Side-chain substitutions in a nanobody against the protease Prp

The starting design is a 125-residue nanobody modelled against Prp, a ribosomal processing cysteine protease from Fusobacteriota. Its CDR3 pairs with a target strand, its CDR2 rests against a helix, and CDR1 and two framework residues touch mostly loops. All structures and binding effects here are computed, not measured.

Target: MTEITLIRQDEEIVEFYGWNHAEYGEHGSDILCAAISMILQQGAAGILEYLSIPATYSTNNETGFLRLDLKTPDEEKLEKLDMTIHSYNQIVLKNKREINAILGSMVVMLDQLKEQYPKYMKIFEEEAN

Starting nanobody: QVQLQESGGGLVQAGGSLRLSCTTSGFTIRYPRGSWFRQAPGEEREFVGAIYWNNGQTDYADSVEGRFTISRDNAKNTFYLQMNSLKTEDTAVYYCARSKPVIIDDETLSVYAVWGQGTQVTVSS

The predicted pose of the binder on its target:
């Protein structure tokens, strides 16, 4: 079972994460996990590399965990980058249309896979605090 | 292979102005952030300001805000530090850098940086 969570604030995705771990014994589950991983990585790379937004990126290869978080990082982390909270928030604000296009495209592809494999995927939507 | 070269440093009277330039040579464009730092004798290197190449957004240290302006010229692969209303406290070696800021949750933050050699700015009273 692969579980993906989309965190929204005012209908815009501000964070996503997933547990994309193939369970041994099922032929074809490796292909689905690879497809999901590529879709999530495309979303993350679109933010991190294409837009060059220093959002928080987390992975765990043992659990298949991947998380991208656009919410404002801790001030201590930003200080290590010689960046202010204001500068970070302005980068996100100025790229809001591009962020929404990248992540919206990611969700379209996830929905299409879920339609094909409804017993192997769940997508959760939650509101940011 | 990627190299930065500062120019425009020198001696100036307090209240005056200088413009520093940082020119990039080499093949990489993977450093979306251009930054200026300075270091006075006996002090730690201090962030002055930065510009993001893709959208032109700027950020400044409190000590220079309102007096210094960072701009870029994509055709010359160059970014600038315009320093106005200079004070004796602005005396330092000024360095430019290009970087790619990255935040990784459970690891040391990685910033890929290429540094220039530095240029002296001296503000006399």
């Amino acid at each position: 079972m692969t579980e993906i969570t989309l965190i929204r604030q005012d209908e815009e995705i501000v964070e996503f994460y997933g547990w994309n771990h193939a369970e041994y014994g099922e032929h074809g589950s490796d292909i689905l996990c690879a497809a999901i991983s590529m879709i999530l990585q495309q979303g993350a790379a679109g933010i991190l590399e294409y837009l060059s937004i220093p959002a928080t990126y987390s992975t765990n290869n043992e659990t298949g965990f991947l998380r991208l978080d656009l919410k404002t990082p801790d001030e201590e982390k930003l200080e290590k980058l010689d960046m202010t909270i204001h500068s970070y928030n302005q980068i996100v604000l100025k790229n809001k249309r591009e962020i929404n296009a990248i992540l919206g495209s990611m969700v379209v592809m996830l929905d299409q896979l879920k339609e094909q494999y409804p017993k192997y995927m769940k997508i959760f939507e939650e509101e940011a605090n | 292979q990627v190299q930065l070269q500062e120019s425009g440093g020198g001696l100036v009277q307090a209240g005056g102005s200088l413009r520093l330039s940082c020119t990039t040579s080499g093949f990489t464009i993977r450093y979306p952030r251009g930054s200026w730092f300075r270091q006075a004798p006996g002090e730690e290197r201090e962030f002055v300001g930065a510009i993001y190449w893709n959208n032109g957004q700027t950020d400044y240290a409190d000590s220079v805000e309102g007096r210094f302006t960072i701009s870029r010229d994509n055709a010359k692969n160059t970014f600038y530090l315009q320093m106005n209303s200079l004070k004796t406290e602005d005396t330092a070696v000024y360095y430019c850098a290009r970087s790619k800021p990255v935040i990784i949750d459970d690891e040391t933050l990685s910033v890929y940086a290429v540094w220039g050699q530095g240029t002296q700015v001296t503000v006399s009273s």

Numbering runs sequentially along each chain, without an antibody scheme. Each round is built on and compared with the current lead, initially this design.

Round 1 substitutes D to Y at position 105 in CDR3. The aspartate forms salt bridges with target R67 and K77, touches T56, and hydrogen bonds to S58 and, backbone to backbone, Y57. Predicted affinity is lower. The variant cannot be placed reliably, but removing a negative charge beside two basic residues is a plausible cause.

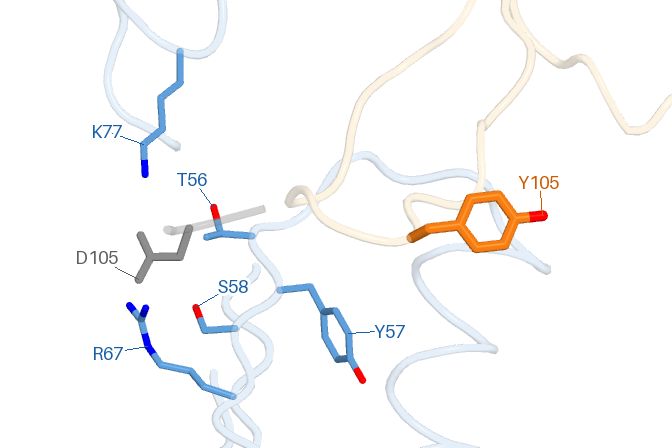
D to Y at 105 near target S58, R67 and K77, with the old side chain gray, the new one orange and target residues blue. Only one of the repeated predictions is pictured each time, with dashes for its possible hydrogen bonds; the text counts only contacts that most of the models share.

Round 2 changes P to W at position 101 and I to W at position 103. Both CDR3 residues touch target L81, and the isoleucine also meets T56 and P73 while pairing with the Y57 backbone. The combination is expected to hurt. No dependable pose emerges; two tryptophans may be too bulky here.

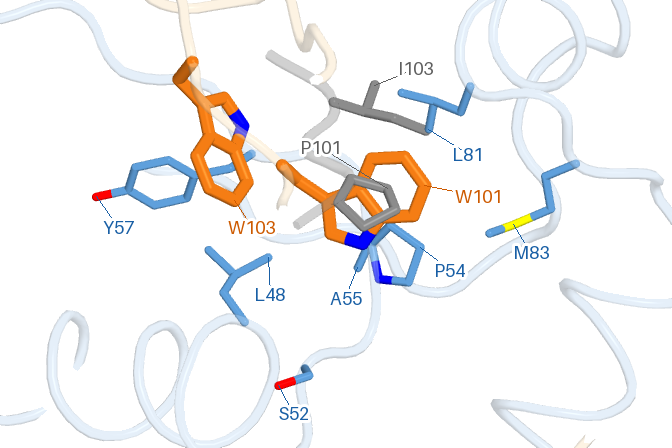
P to W at 101 and I to W at 103, near target P54, Y57 and L81.

Round 3 tries D to P at position 59 in CDR2 and L to A at position 109 in CDR3. The aspartate rests on target S87, and the leucine grazes L81. The predicted effect is negative. With the binding geometry uncertain, contacts cannot say which substitution matters.

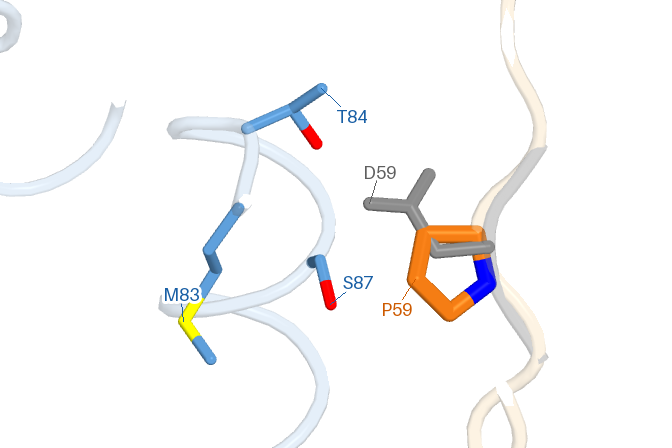
D to P at 59, near target M83, T84 and S87.

Round 4 changes N to E at position 55, a CDR2 residue that only brushes target K94 and N95. This is a large predicted gain, and E55 enters the current lead. The glutamate lies against target I91 and K94, hydrogen bonds to N95, and bonds to K94 through its own backbone. Its extra reach probably seats CDR2 better on the helix. Binder Q57 and T58 also pick up target S87, although a few contacts elsewhere lapse.

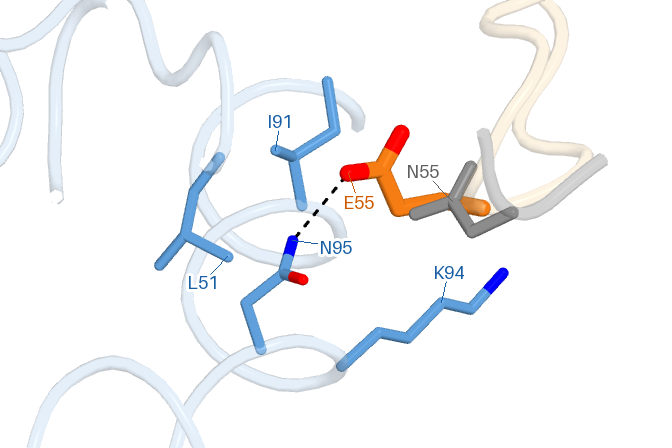
N to E at 55, near target I91, K94 and N95.

Round 5 pairs N to L at position 54 with D to P at position 59. The asparagine has no stable partner, while the aspartate now hydrogen bonds to target T84 and S87. Predicted affinity is much lower, and the pose is unresolved. Proline cannot make the aspartate's side-chain bonds and appears in two losing variants, which makes it a suspect, though it is never tested alone.

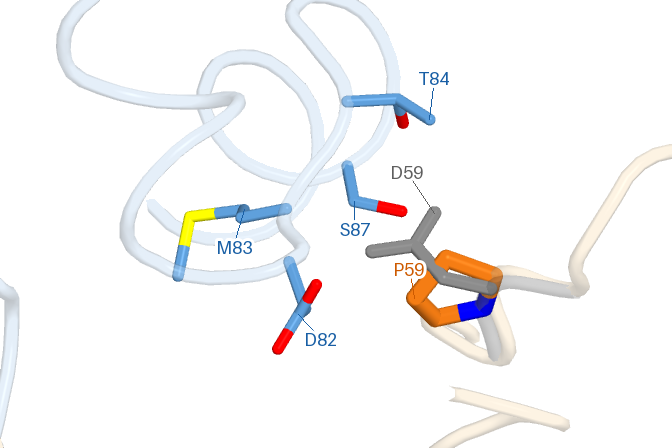
D to P at 59, near target D82, M83, T84 and S87.

Round 6 substitutes Y to W at position 52 in CDR2 and T to P at position 108 in CDR3. The tyrosine sits on target M83 and I91; the threonine makes no lasting contact. The variant is expected to be a stronger binder, and both substitutions carry forward. The tryptophan keeps those partners and adds target P54, while the proline meets K77, K80 and L81. Either could help by burying more nonpolar surface.

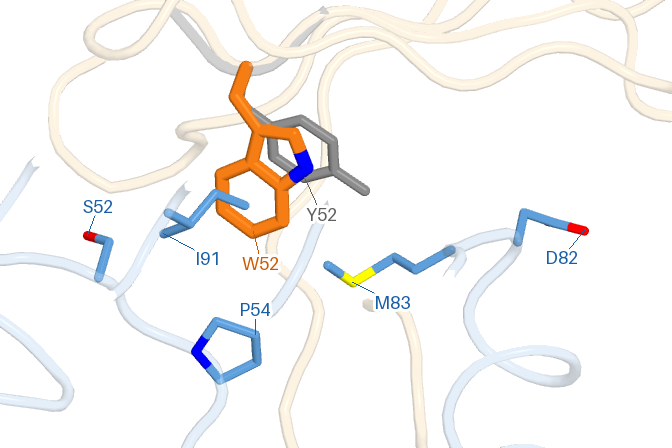
Y to W at 52, near target P54, M83 and I91.

Round 7 makes E to R at position 55 and I to M at position 104. The glutamate engages target I91, K94 and N95, and the isoleucine skims Y57. The result is a large predicted loss. Arginine keeps target K94 and N95 and adds a salt bridge to E98, while methionine settles on Y57. However, the I91 contact goes, as do two CDR2 hydrogen bonds to target S87. Poorer seating on the helix may outweigh the new charge pair.

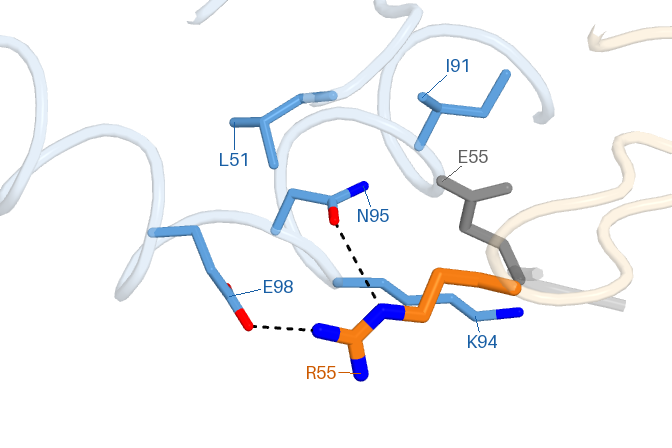
E to R at 55, near target I91, K94, N95 and E98.

Round 8 combines R to Y at position 33 in CDR1 with D to E at position 105. The arginine bonds to the backbone of target L81, and the aspartate now bonds to those of Y57 and T59. This is expected to be a weaker binder. Tyrosine bonds to the target backbone at L81 and D82, and glutamate keeps Y57 while engaging S58 and R67. Binder T58 and D59 lose contacts with target M83, T84 and S87, which may be the cost.

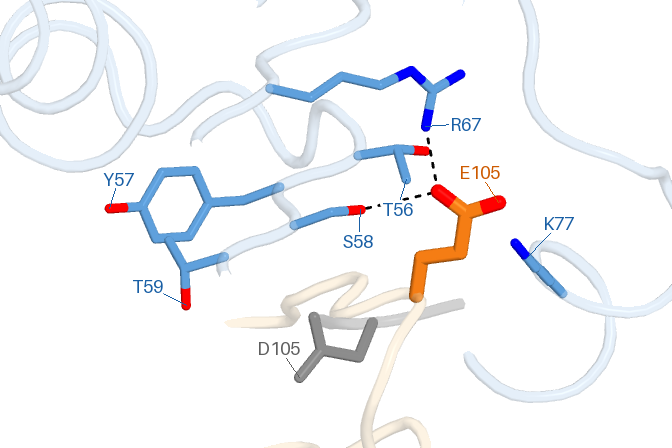
D to E at 105, near target Y57, S58, T59 and R67.

Round 9 changes P to L at both positions 32 and 108. The first proline touches target S52, and the second K77, K80 and L81. The predicted effect is strongly negative. The nanobody shifts, leaving its L32 without a steady partner and its L108 on target L48 and P54, while binder W52 and E55 lose contacts. One or both prolines may hold a loop in shape.

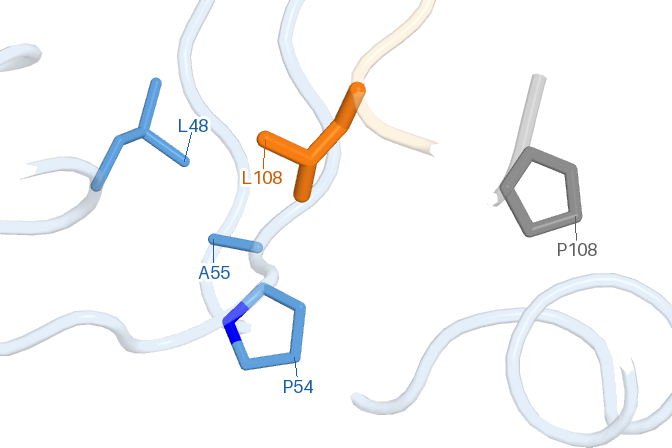
P to L at 108, near target L48, P54 and A55.

Round 10 tries Q to I at position 57 with D to E at position 105. The CDR2 glutamine hydrogen bonds to target S87 and K94 and touches Q90; the aspartate bonds to the backbone of Y57 and T59. Predicted affinity is higher, so both join the current lead. Isoleucine lies across target S87, Q90, I91 and K94, glutamate again reaches S58 and R67, and binder L109 settles onto target K77, K80 and L81. Since E105 also appears in a losing pair, nonpolar packing by I57 is a tempting explanation, but neither substitution is isolated.

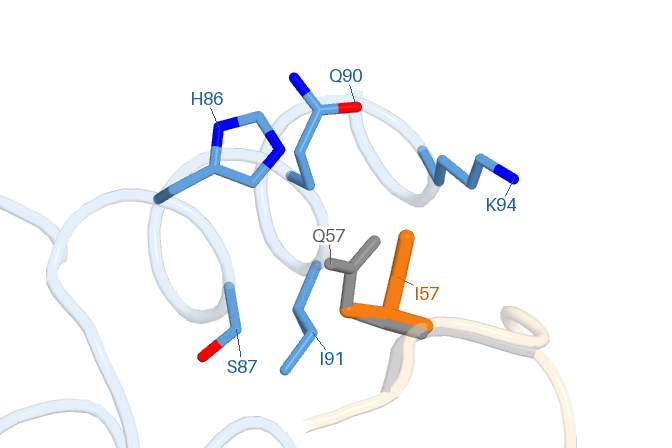
Q to I at 57, near target S87, Q90, I91 and K94.

Round 11 substitutes I to Q at position 103 and S to M at position 110. The isoleucine sits among target T56, P73 and L81 and pairs with Y57, while the serine just reaches L81. This is expected to hurt considerably. Glutamine bonds to target E49 and K77 instead, and methionine finds no stable contact. Losing both a hydrophobic anchor and its strand pairing is the likely reason.

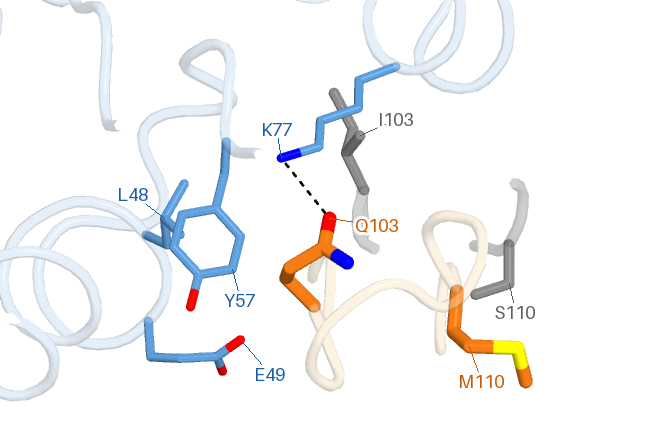
I to Q at 103 and S to M at 110, near target E49, Y57 and K77.

Round 12 changes only W to I at position 52, where the ring spans target P54, M83 and I91. Predicted affinity is far lower. Isoleucine scarcely reaches even I91, suggesting that this patch needs a broad ring as well as hydrophobicity.

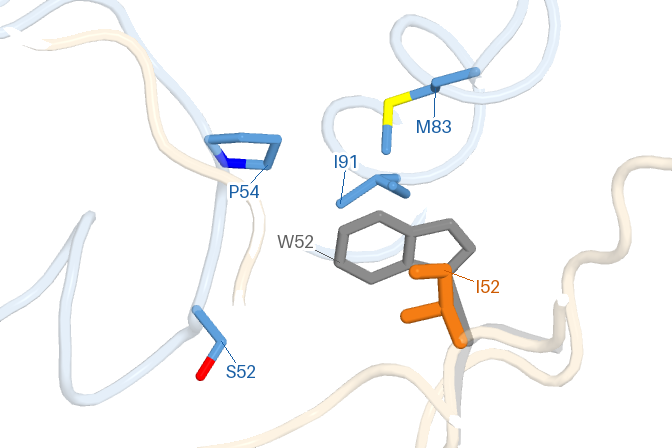
W to I at 52, near target P54, M83 and I91.

Round 13 makes D to T at position 59 and P to Y at position 101. The aspartate bonds to target S87, and the proline lies on P54 and L81. A large predicted loss follows. Threonine makes only glancing contacts, while tyrosine adds target S52 and a bond to the L81 backbone. The pose moves and binder I103 loses its pairing with target Y57, perhaps because the larger ring displaces CDR3.

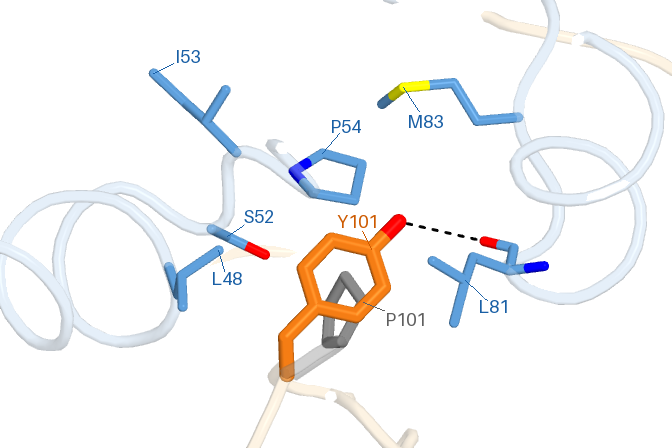
P to Y at 101, near target S52, P54 and L81.

Round 14 pairs R to Y at position 33 with V to E at position 111. The arginine bonds to the backbone of target L81, a residue the valine lightly touches. The variant is expected to be a much weaker binder. There is no trustworthy pose to explain why, though both variants carrying Y33 fare poorly.

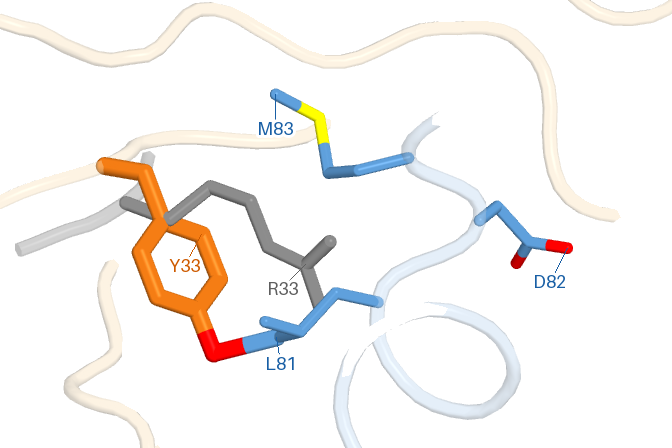
R to Y at 33, near target L81, D82 and M83.

Round 15 substitutes I to Y at position 104, where the isoleucine grazes target Y57. The predicted effect is sharply negative. Tyrosine makes fuller contact with Y57, and binder D59 gains a bond to target T84, so the contacts do not explain the result.

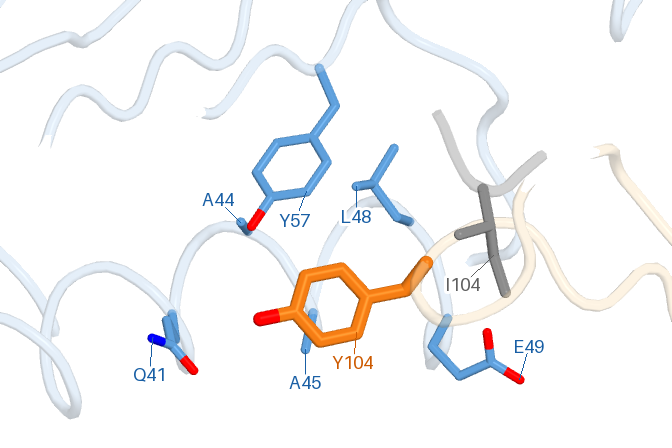
I to Y at 104, near target A45, L48 and Y57.

The best design is the one from round 10, carrying W52, E55, I57, E105 and P108. Its modelled interface is confident, and its predicted affinity is far higher than the starting design's.

Best nanobody: QVQLQESGGGLVQAGGSLRLSCTTSGFTIRYPRGSWFRQAPGEEREFVGAIWWNEGITDYADSVEGRFTISRDNAKNTFYLQMNSLKTEDTAVYYCARSKPVIIEDEPLSVYAVWGQGTQVTVSS

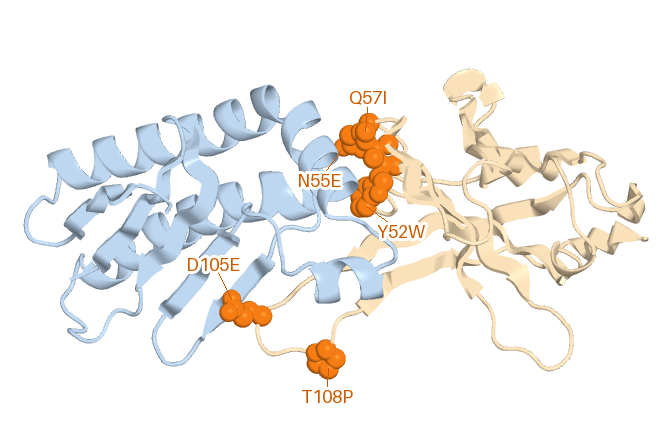
The whole complex, with the target pale blue, the binder pale orange and side chains that differ from the start as orange spheres.

The predictions favor a binder that holds both the helix and the strand. In CDR2, that means a broad aromatic at 52 over target P54, M83 and I91, and glutamate at 55 beside target K94 and N95, both supported by single substitutions. Paired substitutions also point to isoleucine at 57 and a hydrogen-bonding aspartate at 59. In CDR3, they favor a compact proline at 101 and isoleucine at 103, where the backbone pairs with target Y57. An acid at 105 suits target R67, and binder L109 covers target K77, K80 and L81.

The predictions disfavor tyrosine at 104 or 105 and isoleucine at 52. Less directly, they argue against large rings at 101, glutamine or tryptophan at 103, proline at 59, and replacing binder P32, R33 or P108. Extra contacts alone do not ensure a predicted gain, especially when the helix packing or strand pairing gives way.